User: The target is a four helix bundle protein from Pseudomonadota.

Target sequence: MQLVEAVYRATASFPSDERLGLMAQMRRAAVSVPSNIAEGAARRSTSDYLRHLSFARGSLAELSTQLEIARRLGFHDSAADAELLDRTYARLNALIRSHERRIREPDVSSESPIPDPQSHA

Starting binder: SDDDDELFKKKFEEFKKDFSQLFLIFILRGDSENVKEIFAKAAEIALALPDDDVVDDEEFKKLLKEAEDEGVDPEEFKHQVKDFARFQKAERQ

In silico complex, binder last:
Amino acid sequence: MQLVEAVYRATASFPSDERLGLMAQMRRAAVSVPSNIAEGAARRSTSDYLRHLSFARGSLAELSTQLEIARRLGFHDSAADAELLDRTYARLNALIRSHERRIREPDVSSESPIPDPQSHA
Amino acid sequence: SDDDDELFKKKFEEFKKDFSQLFLIFILRGDSENVKEIFAKAAEIALALPDDDVVDDEEFKKLLKEAEDEGVDPEEFKHQVKDFARFQKAERQ
Repeated sequence: MQLVEAVYRATASFPSDERLGLMAQMRRAAVSVPSNIAEGAARRSTSDYLRHLSFARGSLAELSTQLEIARRLGFHDSAADAELLDRTYARLNALIRSHERRIREPDVSSESPIPDPQSHA
Repeated sequence: SDDDDELFKKKFEEFKKDFSQLFLIFILRGDSENVKEIFAKAAEIALALPDDDVVDDEEFKKLLKEAEDEGVDPEEFKHQVKDFARFQKAERQ
């Protein structure tokens, strides 16, 4: 306890290079998500939109890793922020899966019903 | 189908709501209240001006410098503000 306080006081006038570096990385990852979403939303191609959603998911995964590092190092201690990030990632992943299904079934204007080889009178 | 489109839009809005909260947390949490005020003022300018005119506005340039003095990368800050303004302006694309 006293040793920890002494070290903290001795370094209080310097920002930690590791803390500032990690904070900058987290900020960059956080900014990359809306940039990719906005760019993807402007695209007309479904494949391009899905690709940008996947880039955004990658940036969220990076942010999740960096938040875990920050929590373990004591730079961040909010469980609510971690839960929000997990939920946000899960929502984006669900959007990507939903979009992948729409690509897999591109012709929904077809009147044909789903083929069923079994039919009983 | 119309039902699939409505479900996708609802899920997208839920994602945007949650992510907007994360965006503010990670952009602003490690920064002073000054950065929060600088962001708000810069966003108002970006909302009021065409995108091409924003970077030439004297007050916006001053706010970028103030953000840089607070330790924020000015190019990242500019991008964040313009993205925020673009989301606020856009109804549907």

All structures and effects of replacements here are computed, not measured.

Does the variant with binder Phe26 to Lys bind more tightly than the starting design?

Advisor: No, less tightly, by prediction. Phe26, in the binder's first helix, rests against target Met26, Leu63 and Leu67. With lysine, no reliable complex emerges, plausibly because a charge suits this greasy patch poorly.

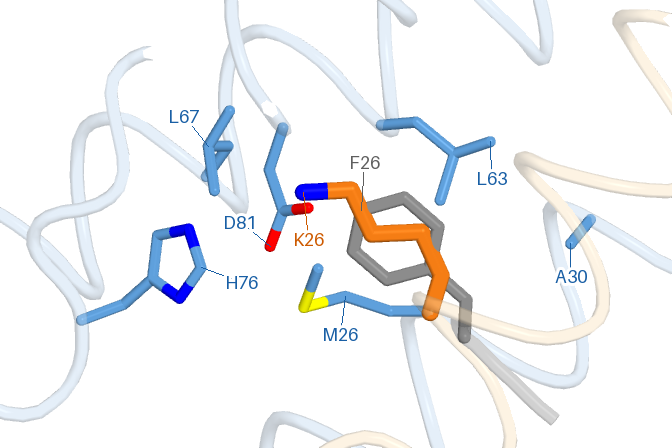
Binder Phe26 to Lys near target Met26, Leu63 and Leu67, with the old side chain gray, the new one orange and target residues blue. Dashes in these pictures mark polar contacts in a single prediction; the discussion ignores those that don't recur across predictions.

User: Does Phe19 to Met leave binding intact?

Advisor: Yes, and it improves predicted binding. In the first helix, Phe19 touches target Val33, Pro34, Leu60 and Thr88, while methionine keeps only Val33 and Thr88. A flexible hydrophobic chain may fit more comfortably than a rigid ring. This variant becomes the running best.

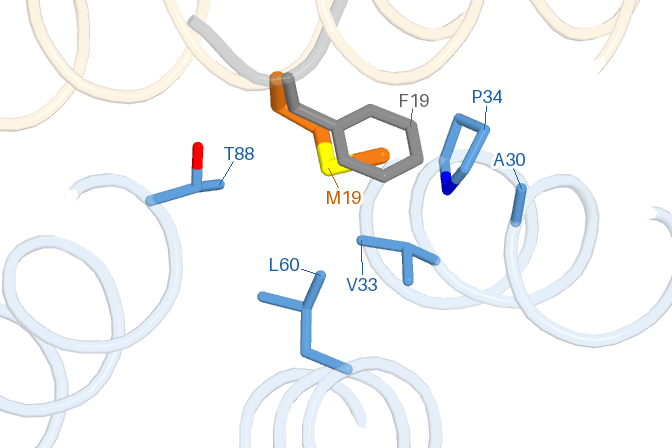
Binder Phe19 to Met beside target Val33, Pro34, Leu60 and Thr88.

User: What would you expect Phe15 to Trp to do to binding?

Advisor: Probably weaken it greatly. Phe15, a helical turn from binder Met19, nestles among target Ile37, Thr88, Arg91, Leu92 and Leu95. The variant cannot be placed with confidence, suggesting that the double ring overfills this pocket.

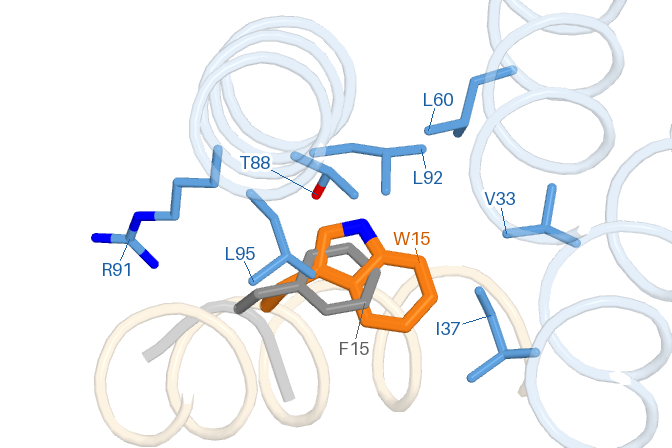
Binder Phe15 to Trp among target Ile37, Thr88, Leu92 and Leu95.

User: What verdict would you give Phe15 to Tyr?

Advisor: Unfavourable; predicted binding falls sharply. Tyrosine adds only a hydroxyl, yet the bound arrangement becomes uncertain. The same pocket may lack room or a hydrogen-bond partner for it.

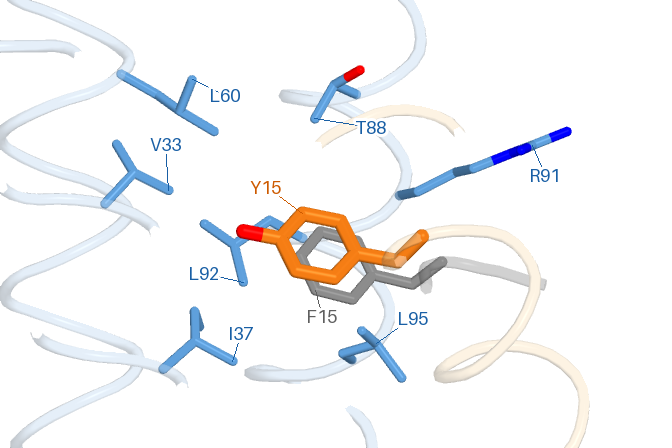
Binder Phe15 to Tyr among target Ile37, Thr88, Leu92 and Leu95.

User: Does the Phe87 to Tyr variant bind more tightly than the running best?

Advisor: No, it is predicted to bind far less tightly. Phe87, in the binder's fifth helix, lies against target Pro34 and Ile37. Tyrosine yields no dependable structure, perhaps because its hydroxyl would have to shed water against a nonpolar surface.

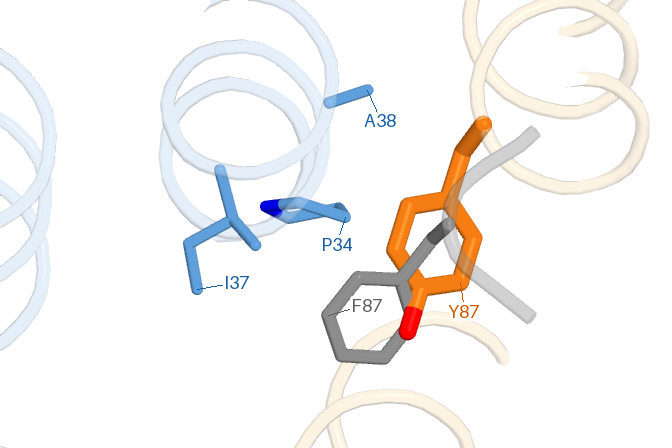
Binder Phe87 to Tyr near target Pro34, Ile37 and Ala38.

User: Does Met19 to Ile leave binding intact?

Advisor: No, it severely impairs modelled binding. Methionine reaches target Val33 and Thr88, whereas the isoleucine variant has no trustworthy placement. Both are hydrophobic, so shape is the likely issue: isoleucine branches right beside the backbone, unlike methionine or phenylalanine.

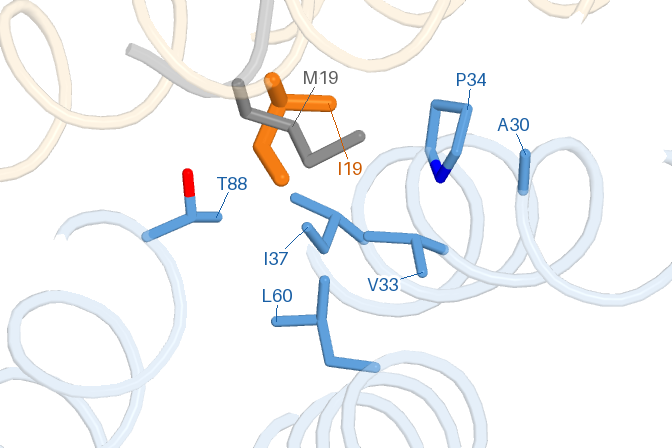
Binder Met19 to Ile beside target Val33 and Thr88.

User: What should Ile27 to Trp do to binding, if anything?

Advisor: The prediction is that it weakens it. Either residue at this first-helix position touches target Val31 and makes a backbone hydrogen bond with target Arg27. Binder Asp18 and Gln80 even gain contacts with target Thr88 and Val31, respectively, so the contacts do not explain the loss.

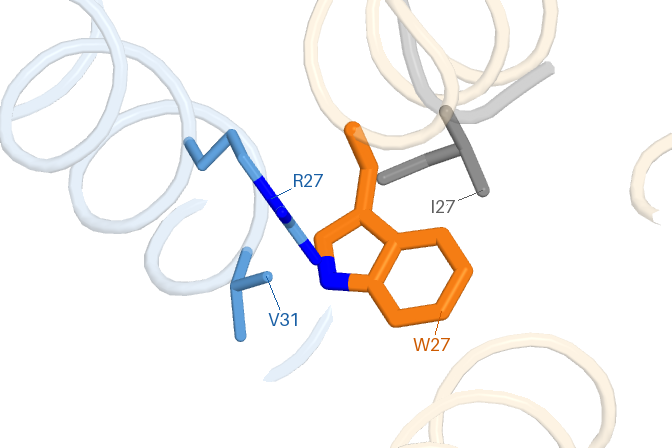
Binder Ile27 to Trp next to target Arg27 and Val31.

User: What is your verdict on Asp83 to Thr?

Advisor: Favourable; computed binding rises greatly. Asp83, in the fifth helix, hydrogen-bonds to target Ser35. Threonine instead fits against target Val31, Pro34 and Ser35, and its methyl group and lack of charge probably suit that largely nonpolar surface. Among other shifts, binder Lys11 gains a hydrogen bond to target Ser98, while binder Arg86 leaves target Ala38. Thr83 joins Met19 in the running best.

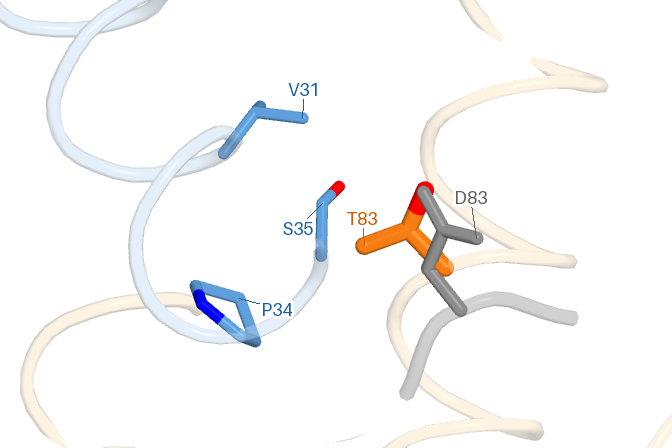
Binder Asp83 to Thr beside target Val31, Pro34 and Ser35.

User: Does the Phe26 to Ser variant bind more tightly than the running best?

Advisor: No, far less tightly in the prediction. The ring now covers target Met26, Ala30, Leu63 and Leu67. Small, polar serine would presumably leave that patch bare, and no convincing complex results.

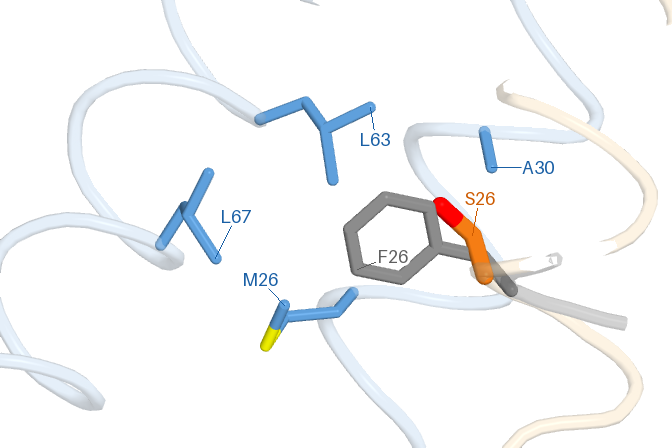
Binder Phe26 to Ser near target Met26, Ala30, Leu63 and Leu67.

User: With Thr83 in the binder, does Phe15 to Tyr leave binding intact?

Advisor: No, it again badly impairs predicted binding. Phe15 still sits among target Ile37, Thr88, Arg91 and Leu92, and tyrosine again leaves the placement uncertain. The improved fifth helix apparently cannot offset the hydroxyl.

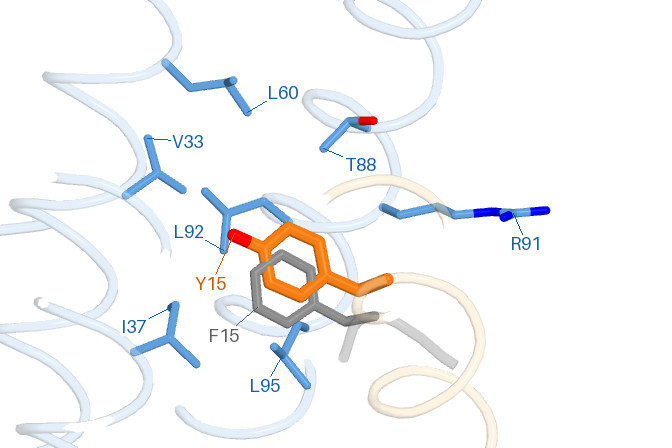
Binder Phe15 to Tyr among target Ile37, Thr88, Arg91 and Leu92.

User: What would you expect from Gln93 to Asn?

Advisor: Probably no real change in predicted binding. This last binder residue, in a loop, only grazes target His99, and asparagine brushes His99 and Arg102. Binder Arg86 gains contact with target Ala38 and a salt bridge to target Glu39, while binder Lys11 loses its bond to target Ser98. These shifts may cancel, and Gln93 stays.

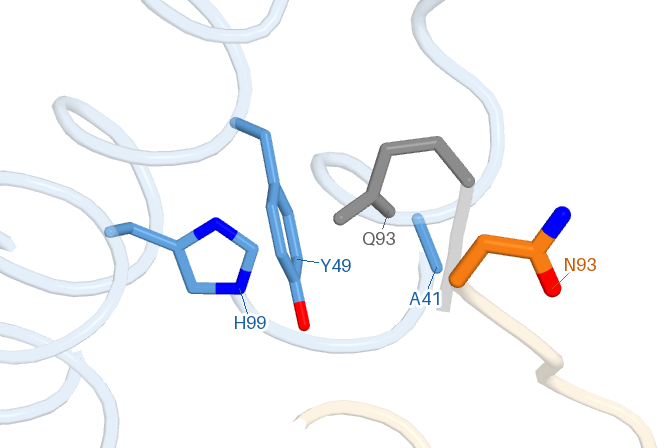
Binder Gln93 to Asn near target Ala41, Tyr49 and His99.

User: How would you judge Phe23 to Trp?

Advisor: Unfavourable; modelled binding drops steeply. Phe23, in the first helix, spans target Val31 and Pro34, but tryptophan keeps only Pro34. Binder Lys11 loses its bond to target Ser98, though binder Phe15 regains target Leu95. The bulkier ring may sit awkwardly where both binder helices meet the target.

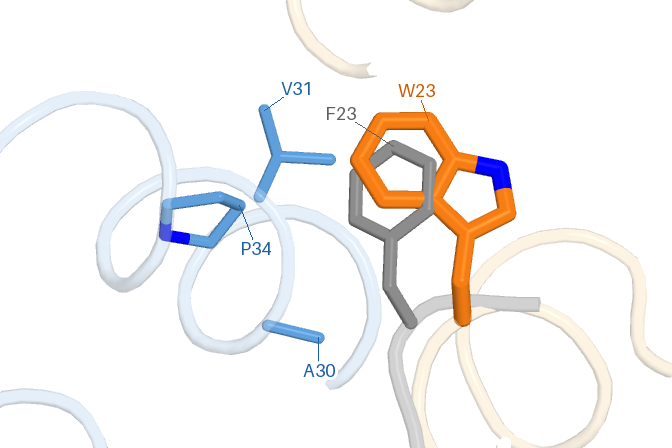
Binder Phe23 to Trp beside target Ala30, Val31 and Pro34.

User: Does the Phe26 to Ile variant bind more tightly than the running best?

Advisor: Yes, more tightly, as computed. Isoleucine keeps target Met26 and Ala30, gives up Leu63 and Leu67, and adds Arg27. Nearby, binder Phe23 gains target Ala30, and binder Arg29 hydrogen-bonds to the backbone of target Phe75. Unlike lysine or serine, isoleucine preserves the hydrophobic character, and its smaller size may let the helix settle better. Ile26 is carried forward.

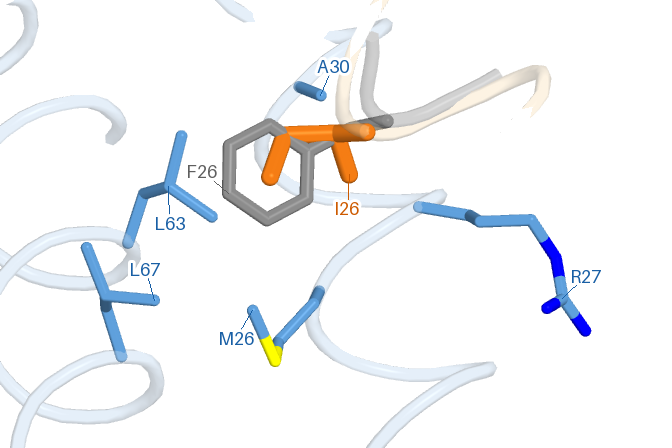
Binder Phe26 to Ile near target Met26, Arg27 and Ala30.

User: Does Arg92 to Pro leave binding intact?

Advisor: Yes, and predicted binding improves. Arg92, in the binder's terminal loop, touches target Ala41 and Tyr49 and hydrogen-bonds to the backbone of target Arg43. Proline merely skims Tyr49, so its own contacts do not explain the gain. Elsewhere, binder Phe8 picks up target Tyr49 and Leu95, binder Lys11 trades its bond to target Ser98 for contact with Ala94, and binder Glu14 loses its salt bridge to target Arg91. A shorter, more rigid residue may make room for Phe8. Pro92 enters the running best.

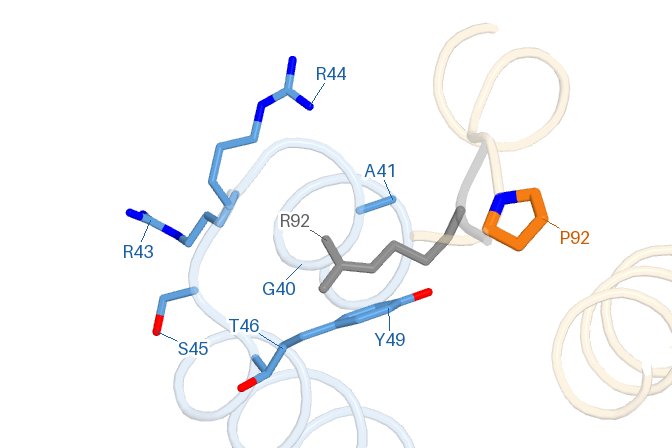
Binder Arg92 to Pro near target Ala41, Arg43 and Tyr49.

User: What might Glu76 to Gln do to binding?

Advisor: Probably nothing, going by the prediction. Glu76, in the fifth helix, forms a salt bridge with target Arg27. Neutral glutamine has no lasting target contact, but binder Arg29 gains a backbone hydrogen bond with that arginine, which may compensate. Glu76 stays.

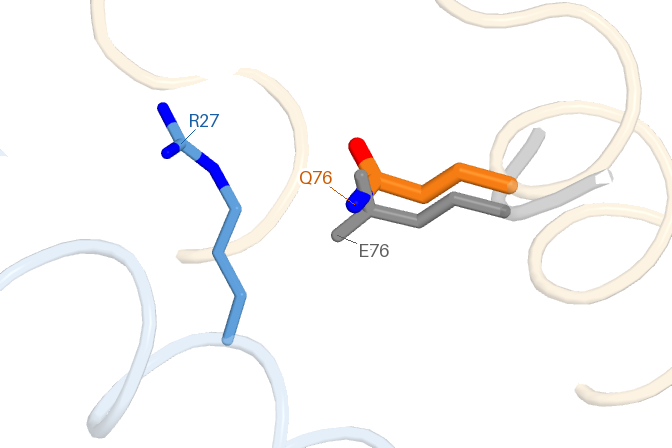
Binder Glu76 to Gln beside target Arg27.

User: What verdict would you give Asp18 to Gln?

Advisor: Neutral; computed binding is about flat. Asp18, in the first helix, touches target Leu84 and forms salt bridges with target Arg87 and Arg91. Glutamine holds only Arg91, through packing and a hydrogen bond. Binder Glu14 swaps its backbone hydrogen bond with that arginine for a salt bridge, possibly covering the loss. Asp18 stays.

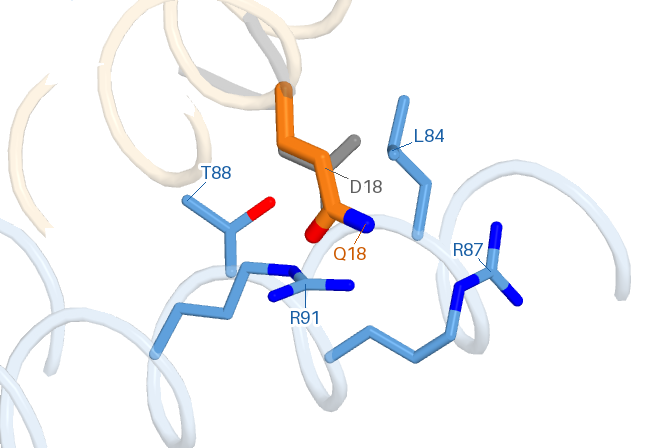
Binder Asp18 to Gln near target Leu84, Arg87 and Arg91.

User: Which variant is best overall?

Advisor: The one combining Phe19 to Met, Asp83 to Thr, Phe26 to Ile and Arg92 to Pro. It forms a confidently modelled interface and is predicted to bind far better than the start.

Its sequence is: SDDDDELFKKKFEEFKKDMSQLFLIIILRGDSENVKEIFAKAAEIALALPDDDVVDDEEFKKLLKEAEDEGVDPEEFKHQVKTFARFQKAEPQ

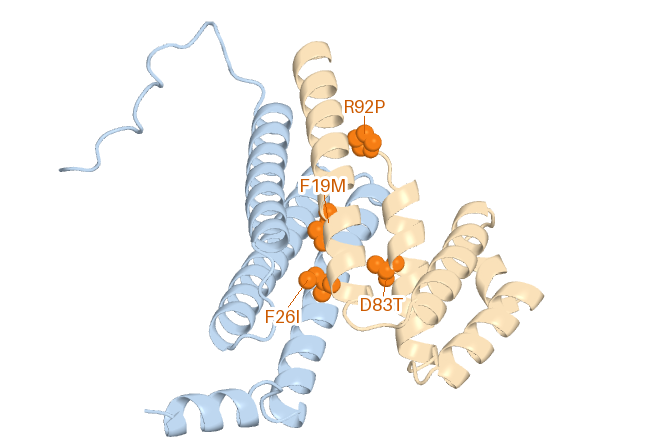
The final complex, with the target pale blue, the binder pale orange and side chains that differ from the start as orange spheres.

User: What does this target want from a binder?

Advisor: The predictions favour a closely fitted hydrophobic stripe along the binder's first helix: phenylalanine at 15 and 23, flexible methionine at 19, and isoleucine at 26 and 27. Binder Phe8, Phe12 and Leu22 extend it, though no variant tests them. On the fifth helix, they favour Thr83 and Phe87 around target Pro34, followed by proline at binder position 92. The salt bridges from binder Asp18 and Glu76 look dispensable when either residue is replaced alone. The things to avoid in the binder appear to be tryptophan at 15, 23 or 27, tyrosine at 15 or 87, branching beside the backbone at 19, and charged or small polar side chains at 26.